# Mutations at the interface between a nanobody and an archaeal protein

The target is a dinitrogenase iron-molybdenum cofactor biosynthesis domain-containing protein from the TACK group of archaea, possibly a single domain of it. The site comprises an exposed strand, a neighbouring helix and the segment that joins them.

Target sequence: MGVTVRVAIPTKVPGGLRGEVDEVFSRAPVFTIVDMNDDEPGKVTIIENAAASFSHGAGPVSVKILSDNHVELLLAPEIGVGTSTLLEELGIRYVKVEEGAKVSKLLRELK

Starting nanobody (VHH) sequence: QVQLVESGGGSVQAGGSLRLSCAASGKISSLYFMGWFRQAPGKEREGVAALFVSDGETYYADSVKGRFTVSLDNAKNTVYLQMNSLKPEDTALYYCAAQYGKNVSETYTIQRIYWGQGTQVTVSA

All structures and effects described here are computed, and none is confirmed by experiment. Numbering runs sequentially along each chain and follows no antibody scheme. Residues belong to the binder unless identified as the target's.

In the starting model, CDR3 pairs backbone to backbone with the target strand from Val44 to Glu48. CDR1 and CDR2 meet the target helix around Lys64 and Asp68, while the framework contacts target Ser53, Phe54 and His56. Each mutant is made from and compared with the working design, the best sequence up to that point.

## The strand edge and neighbouring helix

F33D/Y108F is predicted to leave binding about the same and is not adopted. Phe108 lies against target Val44 and Ile46 as Tyr108 does, suggesting that the hydroxyl is dispensable on this nonpolar patch. Asp33 gives up the contact of Phe33 with target Ala50 at no evident net cost.

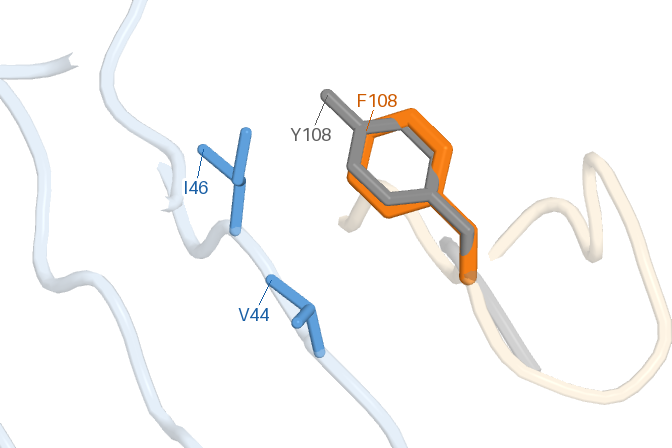
Y108F beside target Val44 and Ile46, with the old side chain in gray, the new one in orange and target residues in blue. The close-ups each come from a single predicted structure, whose polar contacts are dashed; the discussion ignores those that don't recur across predictions.

Q99R/I113T is predicted to impair binding severely. In the working design, Gln99 hydrogen-bonds to the backbone of target Glu48, and Ile113 rests on target Glu48 and Ala50. The mutant cannot be placed reliably, so its contacts are unknown. Added charge at position 99 or reduced nonpolar surface at 113 could be responsible.

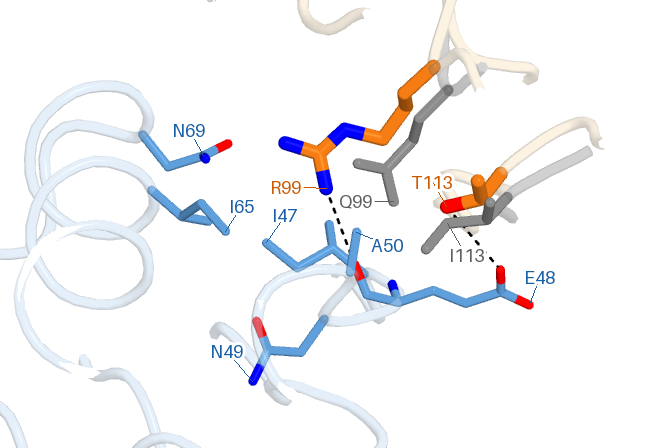
Q99R/I113T with target Ile47, Glu48, Ala50 and nearby residues.

For Y32E/F52L, the prediction is also greatly impaired binding. Phe52 spans target Val61, Lys64 and Ile65, whereas Leu52 reaches only the lysine. Glu32 loses the hydrogen bond from Tyr32 to target Asp68, and the salt bridge from Glu57 to target Lys64 disappears. Poorer coverage of the helix is a plausible cause.

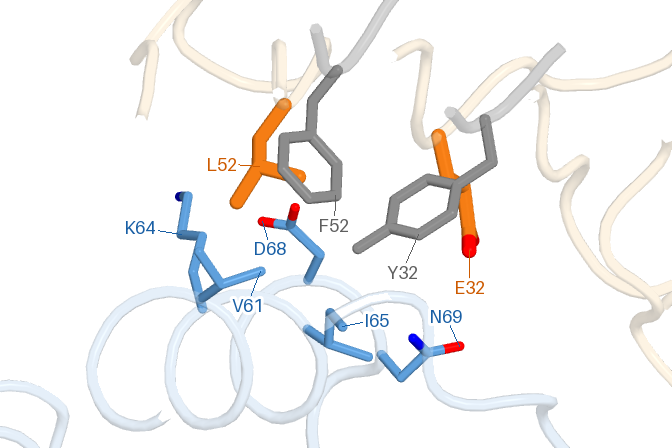
Y32E/F52L facing target Val61, Lys64, Ile65, Asp68 and Asn69.

A50S/E57D/T107I is predicted to impair binding, although the contacts do not show why. Position 50 still only grazes target Phe54, Asp57 preserves the salt bridge to target Lys64, and Ile107 keeps the backbone pairing with target Val44.

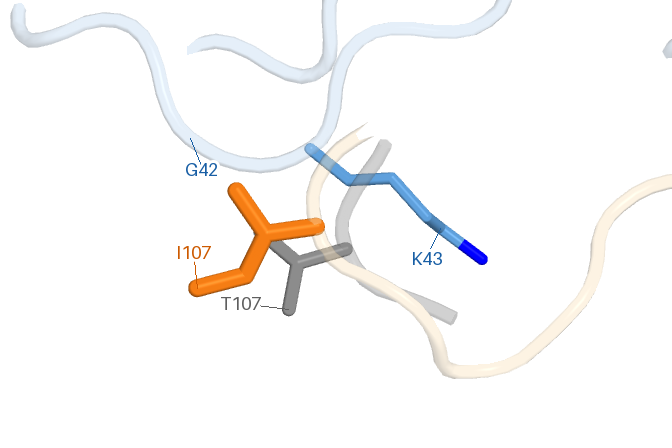
T107I near target Gly42 and Lys43.

Predicted binding is strongly impaired by D55W/Q111I/R112I. Ile111 preserves the strand contacts, but the salt bridges from Asp55 to target Lys64 and from Arg112 to target Glu48 are lost. Trp55 lies across target Lys64, Ser67 and Asp68 and hydrogen-bonds to the aspartate, which Tyr32 no longer contacts. The added aromatic surface may be a poor exchange for these charge pairs.

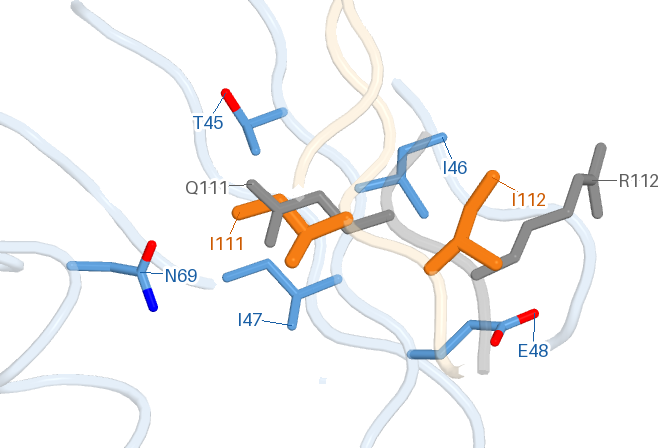
Q111I/R112I along target Thr45 to Glu48, with target Asn69.

F52V/Y59V/I113Y is predicted to impair binding sharply, and no dependable bound arrangement emerges. The mutations remove the CDR2 rings that together cover target Pro60, Val61, Lys64 and Ile65, and add bulk where Ile113 meets target Glu48 and Ala50. The effects on the two regions cannot be separated.

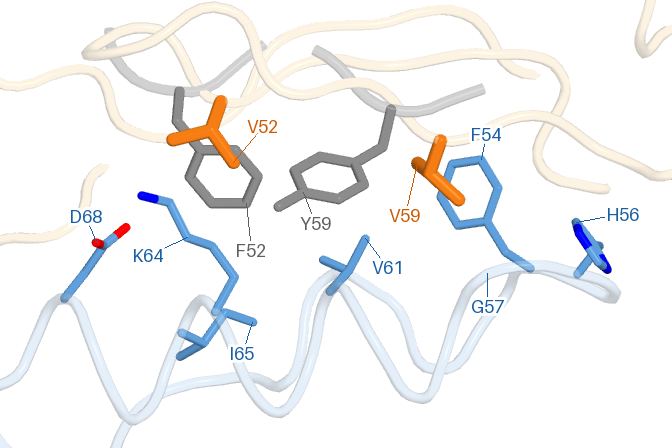
F52V/Y59V with target Phe54, Val61, Lys64, Ile65 and their neighbours.

A large impairment of binding is likewise predicted for F52N/I113F. Phe113 retains the contacts of isoleucine, but the small, polar Asn52 gives up the helix packing and only brushes target Asp68. Tyr32 also parts from that aspartate, and Phe37 from target Phe54. The contacts implicate position 52 without clearing position 113.

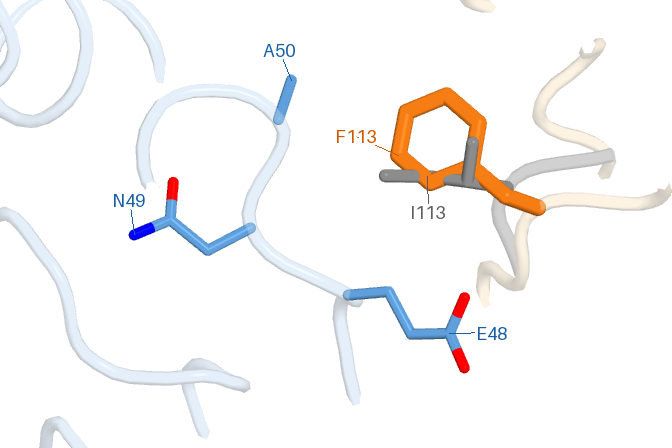
I113F beside target Glu48, Asn49 and Ala50.

## Side chains along the paired strands and in CDR2

With Y32I/Q99I/T107S, predicted binding is essentially unchanged, and the starting sequence remains the working design. The isoleucines cannot form the side-chain hydrogen bonds of Tyr32 to target Asp68 and Gln99 to target Glu48. New bonds from Ser54 to target Asp68 and from Gln111 to target Asn69 may compensate. Ser107 maintains the backbone pairing.

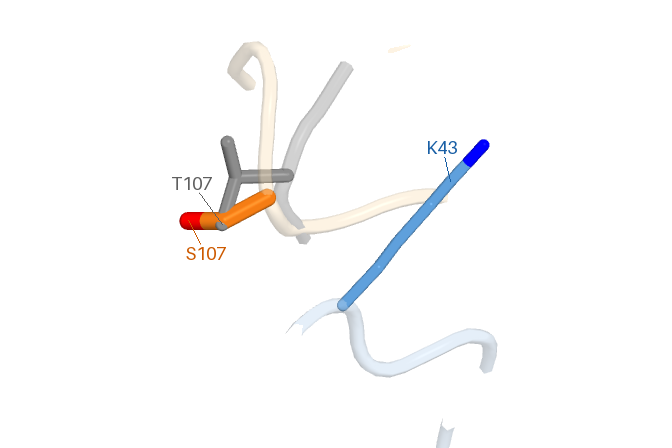
T107S next to target Lys43.

E57A/I110V/Q111L is predicted to improve binding and becomes the working design. Leu111 keeps the backbone bonds of glutamine and its packing against target Thr45 and Ile47, while Val110 still meets target Ile46. Ala57 forfeits the salt bridge to target Lys64, which therefore appears dispensable. Leucine may suit the largely nonpolar strand surface better than glutamine, but no single mutation can be credited.

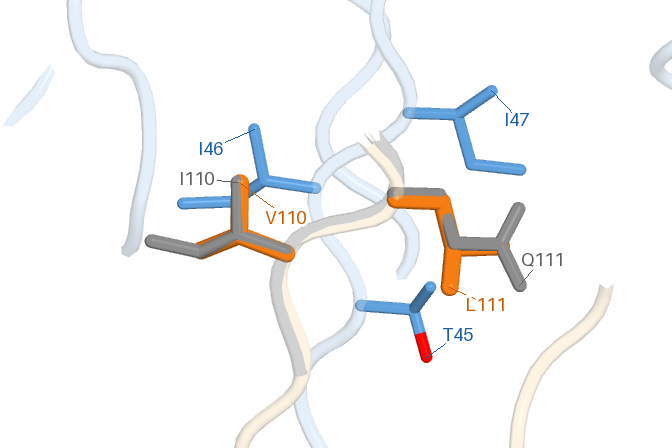
I110V/Q111L against target Thr45, Ile46 and Ile47.

On this new background, Y32L/F52N/L111A is predicted to impair binding severely. Leu32 loses the hold of tyrosine on target Asp68, and Ala111 reaches target Ile47 but no longer Thr45. Asn52 hydrogen-bonds to target Asp68 in place of the broad packing of phenylalanine. This polar contact apparently cannot offset the combined loss of packing.

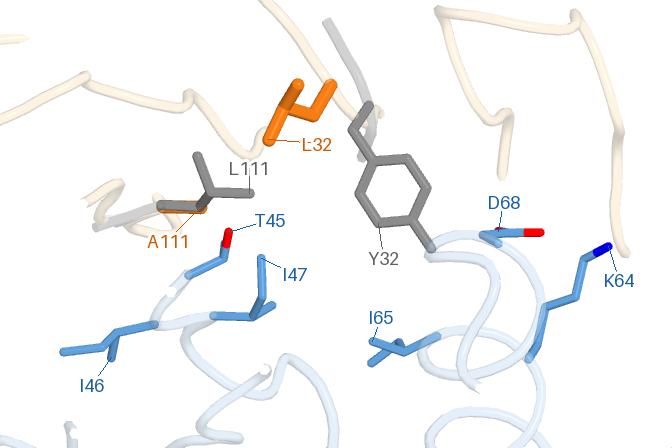
Y32L/L111A with target Thr45 to Ile47, Lys64, Ile65 and Asp68.

L111F/I113K greatly impairs predicted binding. Phe111 has the same partners as leucine. Lys113 keeps its backbone hydrogen bond to target Glu48 but stops packing against that residue and target Ala50, and no salt bridge forms despite the opposite charges. This suggests that position 113 needs nonpolar contact, although the bulk of Phe111 may also matter.

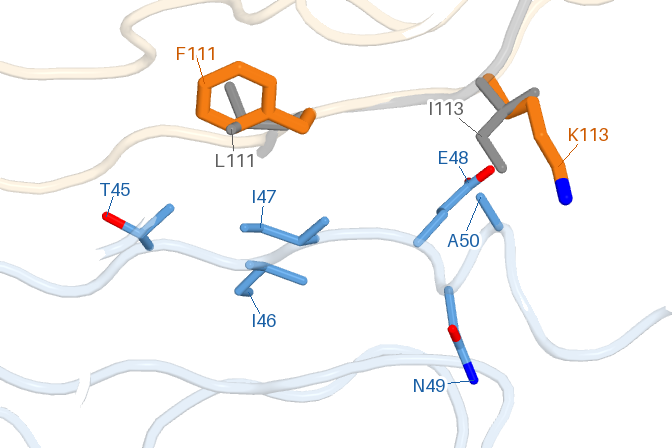
L111F/I113K along target Thr45 to Ala50.

F52L/D55G/R112L is predicted to impair binding heavily. Leu52 shifts from the phenylalanine's patch to target Asp68, Gly55 loses the salt bridge to target Lys64, and Leu112 touches target Glu48 without pairing with its charge. The backbone bond from framework Gly47 to target Ser53 also disappears, suggesting a wider disturbance of the interface.

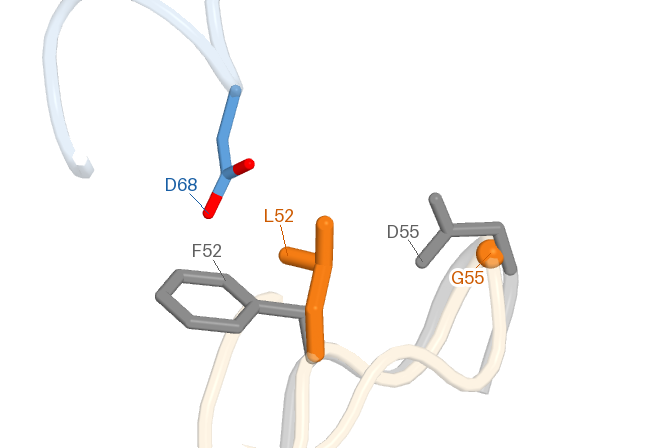
F52L/D55G near target Asp68, with the old binder superimposed on the new pose.

## CDR1, the helix face and the flanks of the strand

F33W/M34L is predicted to improve binding, and both mutations are carried forward. Trp33 sits on target Ala50 as phenylalanine does, while Ile113 ceases to contact that alanine. Neither methionine nor leucine at position 34 makes a lasting target contact. The larger ring may cover the alanine better, or Leu34 may act within the nanobody; the contacts do not distinguish these possibilities.

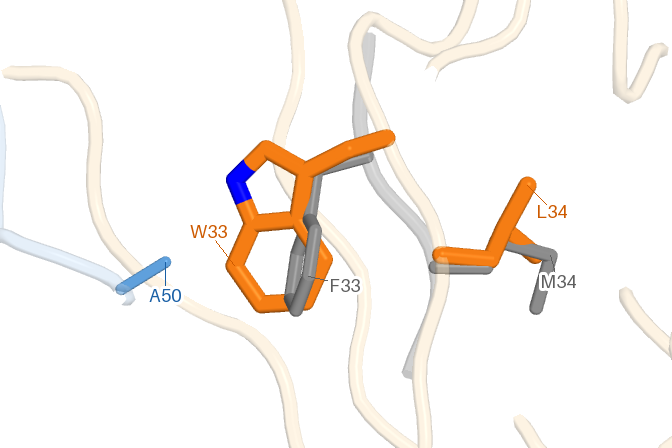
F33W/M34L with target Ala50.

Relative to this working design, F52E/R112K is predicted to impair binding. Glu52 trades packing on target Lys64 and Ile65 for a salt bridge to the lysine, while Asp55 loses its own. The glutamate also lies near the like charge of target Asp68, a likely penalty. Lys112, though still positive, does not reproduce the arginine's salt bridge to target Glu48.

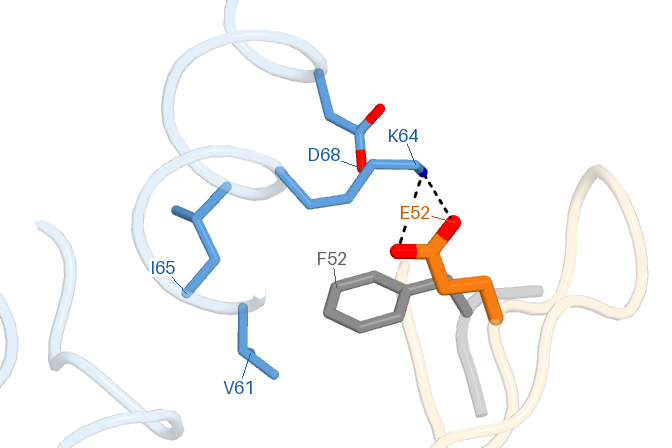
F52E among target Val61, Lys64, Ile65 and Asp68.

Impaired binding is also predicted for Y32D/A57D/Y59A. Asp57 restores a salt bridge to target Lys64, but Asp32 loses contact with target Asp68, and Ala59 retains almost none of the tyrosine's packing on target Pro60, Val61 and Lys64. The regained charge pair seems insufficient to replace the two rings.

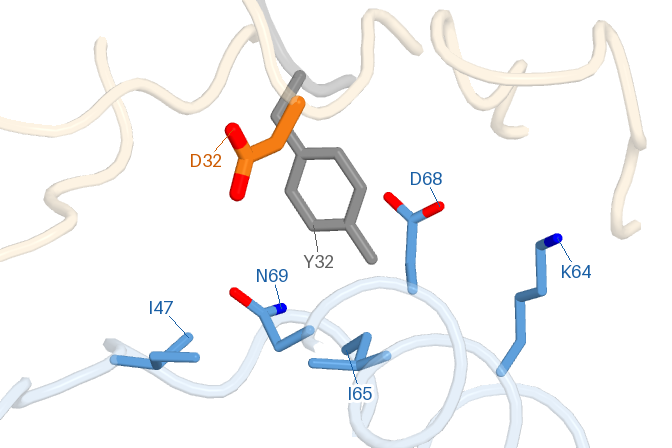
Y32D with target Ile47, Lys64, Ile65, Asp68 and Asn69.

Q99M/T107E is predicted to impair binding. Met99 lies against target Ile47 and Glu48 but lacks the glutamine's hydrogen bond to the target backbone, while Glu107 stays paired with target Val44. The earlier Ile99 mutant loses the same bond without net cost, so the contacts offer no clear explanation.

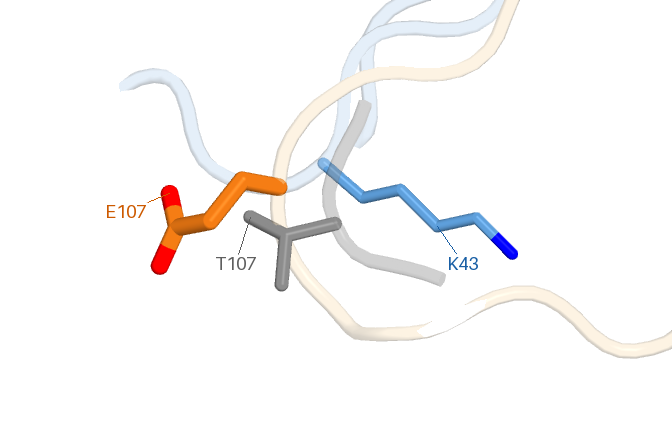
T107E beside target Lys43.

F52V/K102R/L111I has little effect on predicted binding and is not retained. Val52 keeps contact with target Lys64 but loses target Ile65, and Ile111 matches the contacts of leucine. Like Lys102, Arg102 hydrogen-bonds to target Thr45 and lies near the positive target Arg6, but it adds a salt bridge to target Asp35. That gain may balance the reduced helix packing.

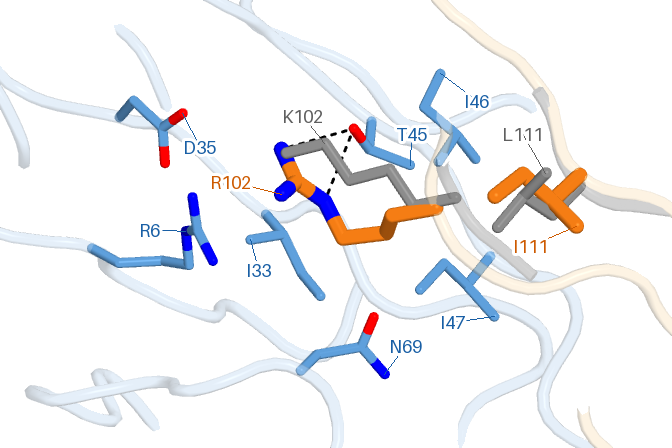
K102R/L111I with target Arg6, Asp35, Thr45, Ile47 and surrounding residues.

A57V/V110T/I113P is predicted to impair binding severely. Val57 gains packing on target Lys64, and Thr110 still meets target Ile46. Pro113 remains against target Glu48 but loses the backbone hydrogen bond to it. Proline has no amide hydrogen and restricts the backbone, making it a plausible cause, although its effect is not isolated.

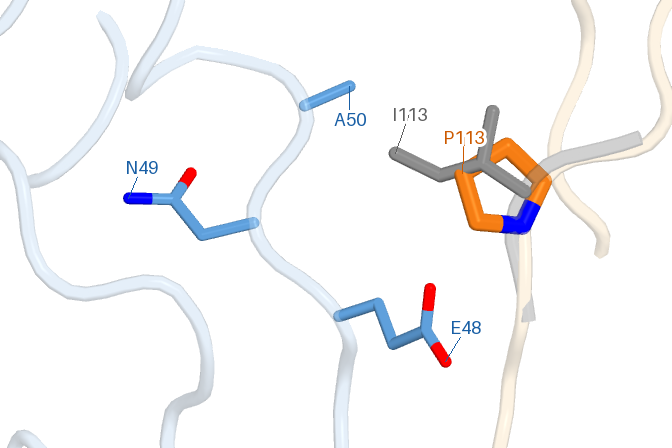
I113P next to target Glu48, Asn49 and Ala50.

## The whole interface

The best design overall carries F33W/M34L/E57A/I110V/Q111L. It is predicted to bind better than the starting nanobody, and its interface is modelled with confidence.

Final sequence: QVQLVESGGGSVQAGGSLRLSCAASGKISSLYWLGWFRQAPGKEREGVAALFVSDGATYYADSVKGRFTVSLDNAKNTVYLQMNSLKPEDTALYYCAAQYGKNVSETYTVLRIYWGQGTQVTVSA

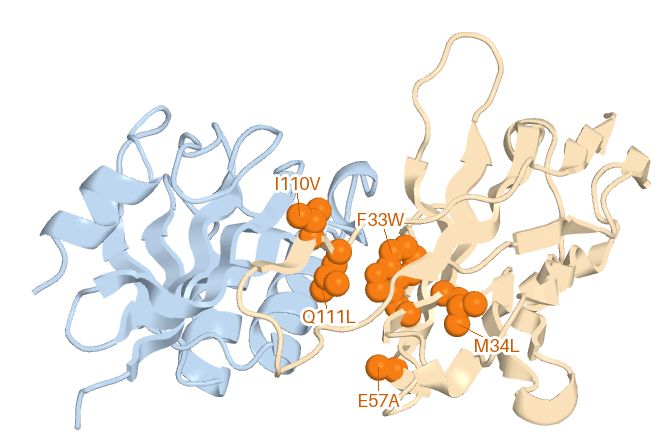
The final complex, with the target in pale blue, the binder in pale orange and side chains that differ from the start as orange spheres.

Along the strand, the predictions favor a CDR3 whose backbone at positions 107, 109 and 111 pairs with target Val44, Ile46 and Glu48, with largely nonpolar side chains at 108, 110 and 111. They also favor arginine at 112, opposite target Glu48, and isoleucine at 113. Every mutant that replaces either has impaired predicted binding, although each carries other mutations too.

On the helix, the predictions favor aromatic rings at positions 52 and 59, with Asp55 paired to target Lys64. Replacement of Phe52 is tolerated only in the valine mutant that also carries Arg102 and Ile111. Alanine suffices at 57, and Trp33 over target Ala50 is favored in combination with Leu34.

The changes to avoid, as far as these combined mutations show, are polar or acidic residues at 52, small side chains at 59, loss of the salt bridge to target Glu48, and polar, aromatic or proline substitutions at 113.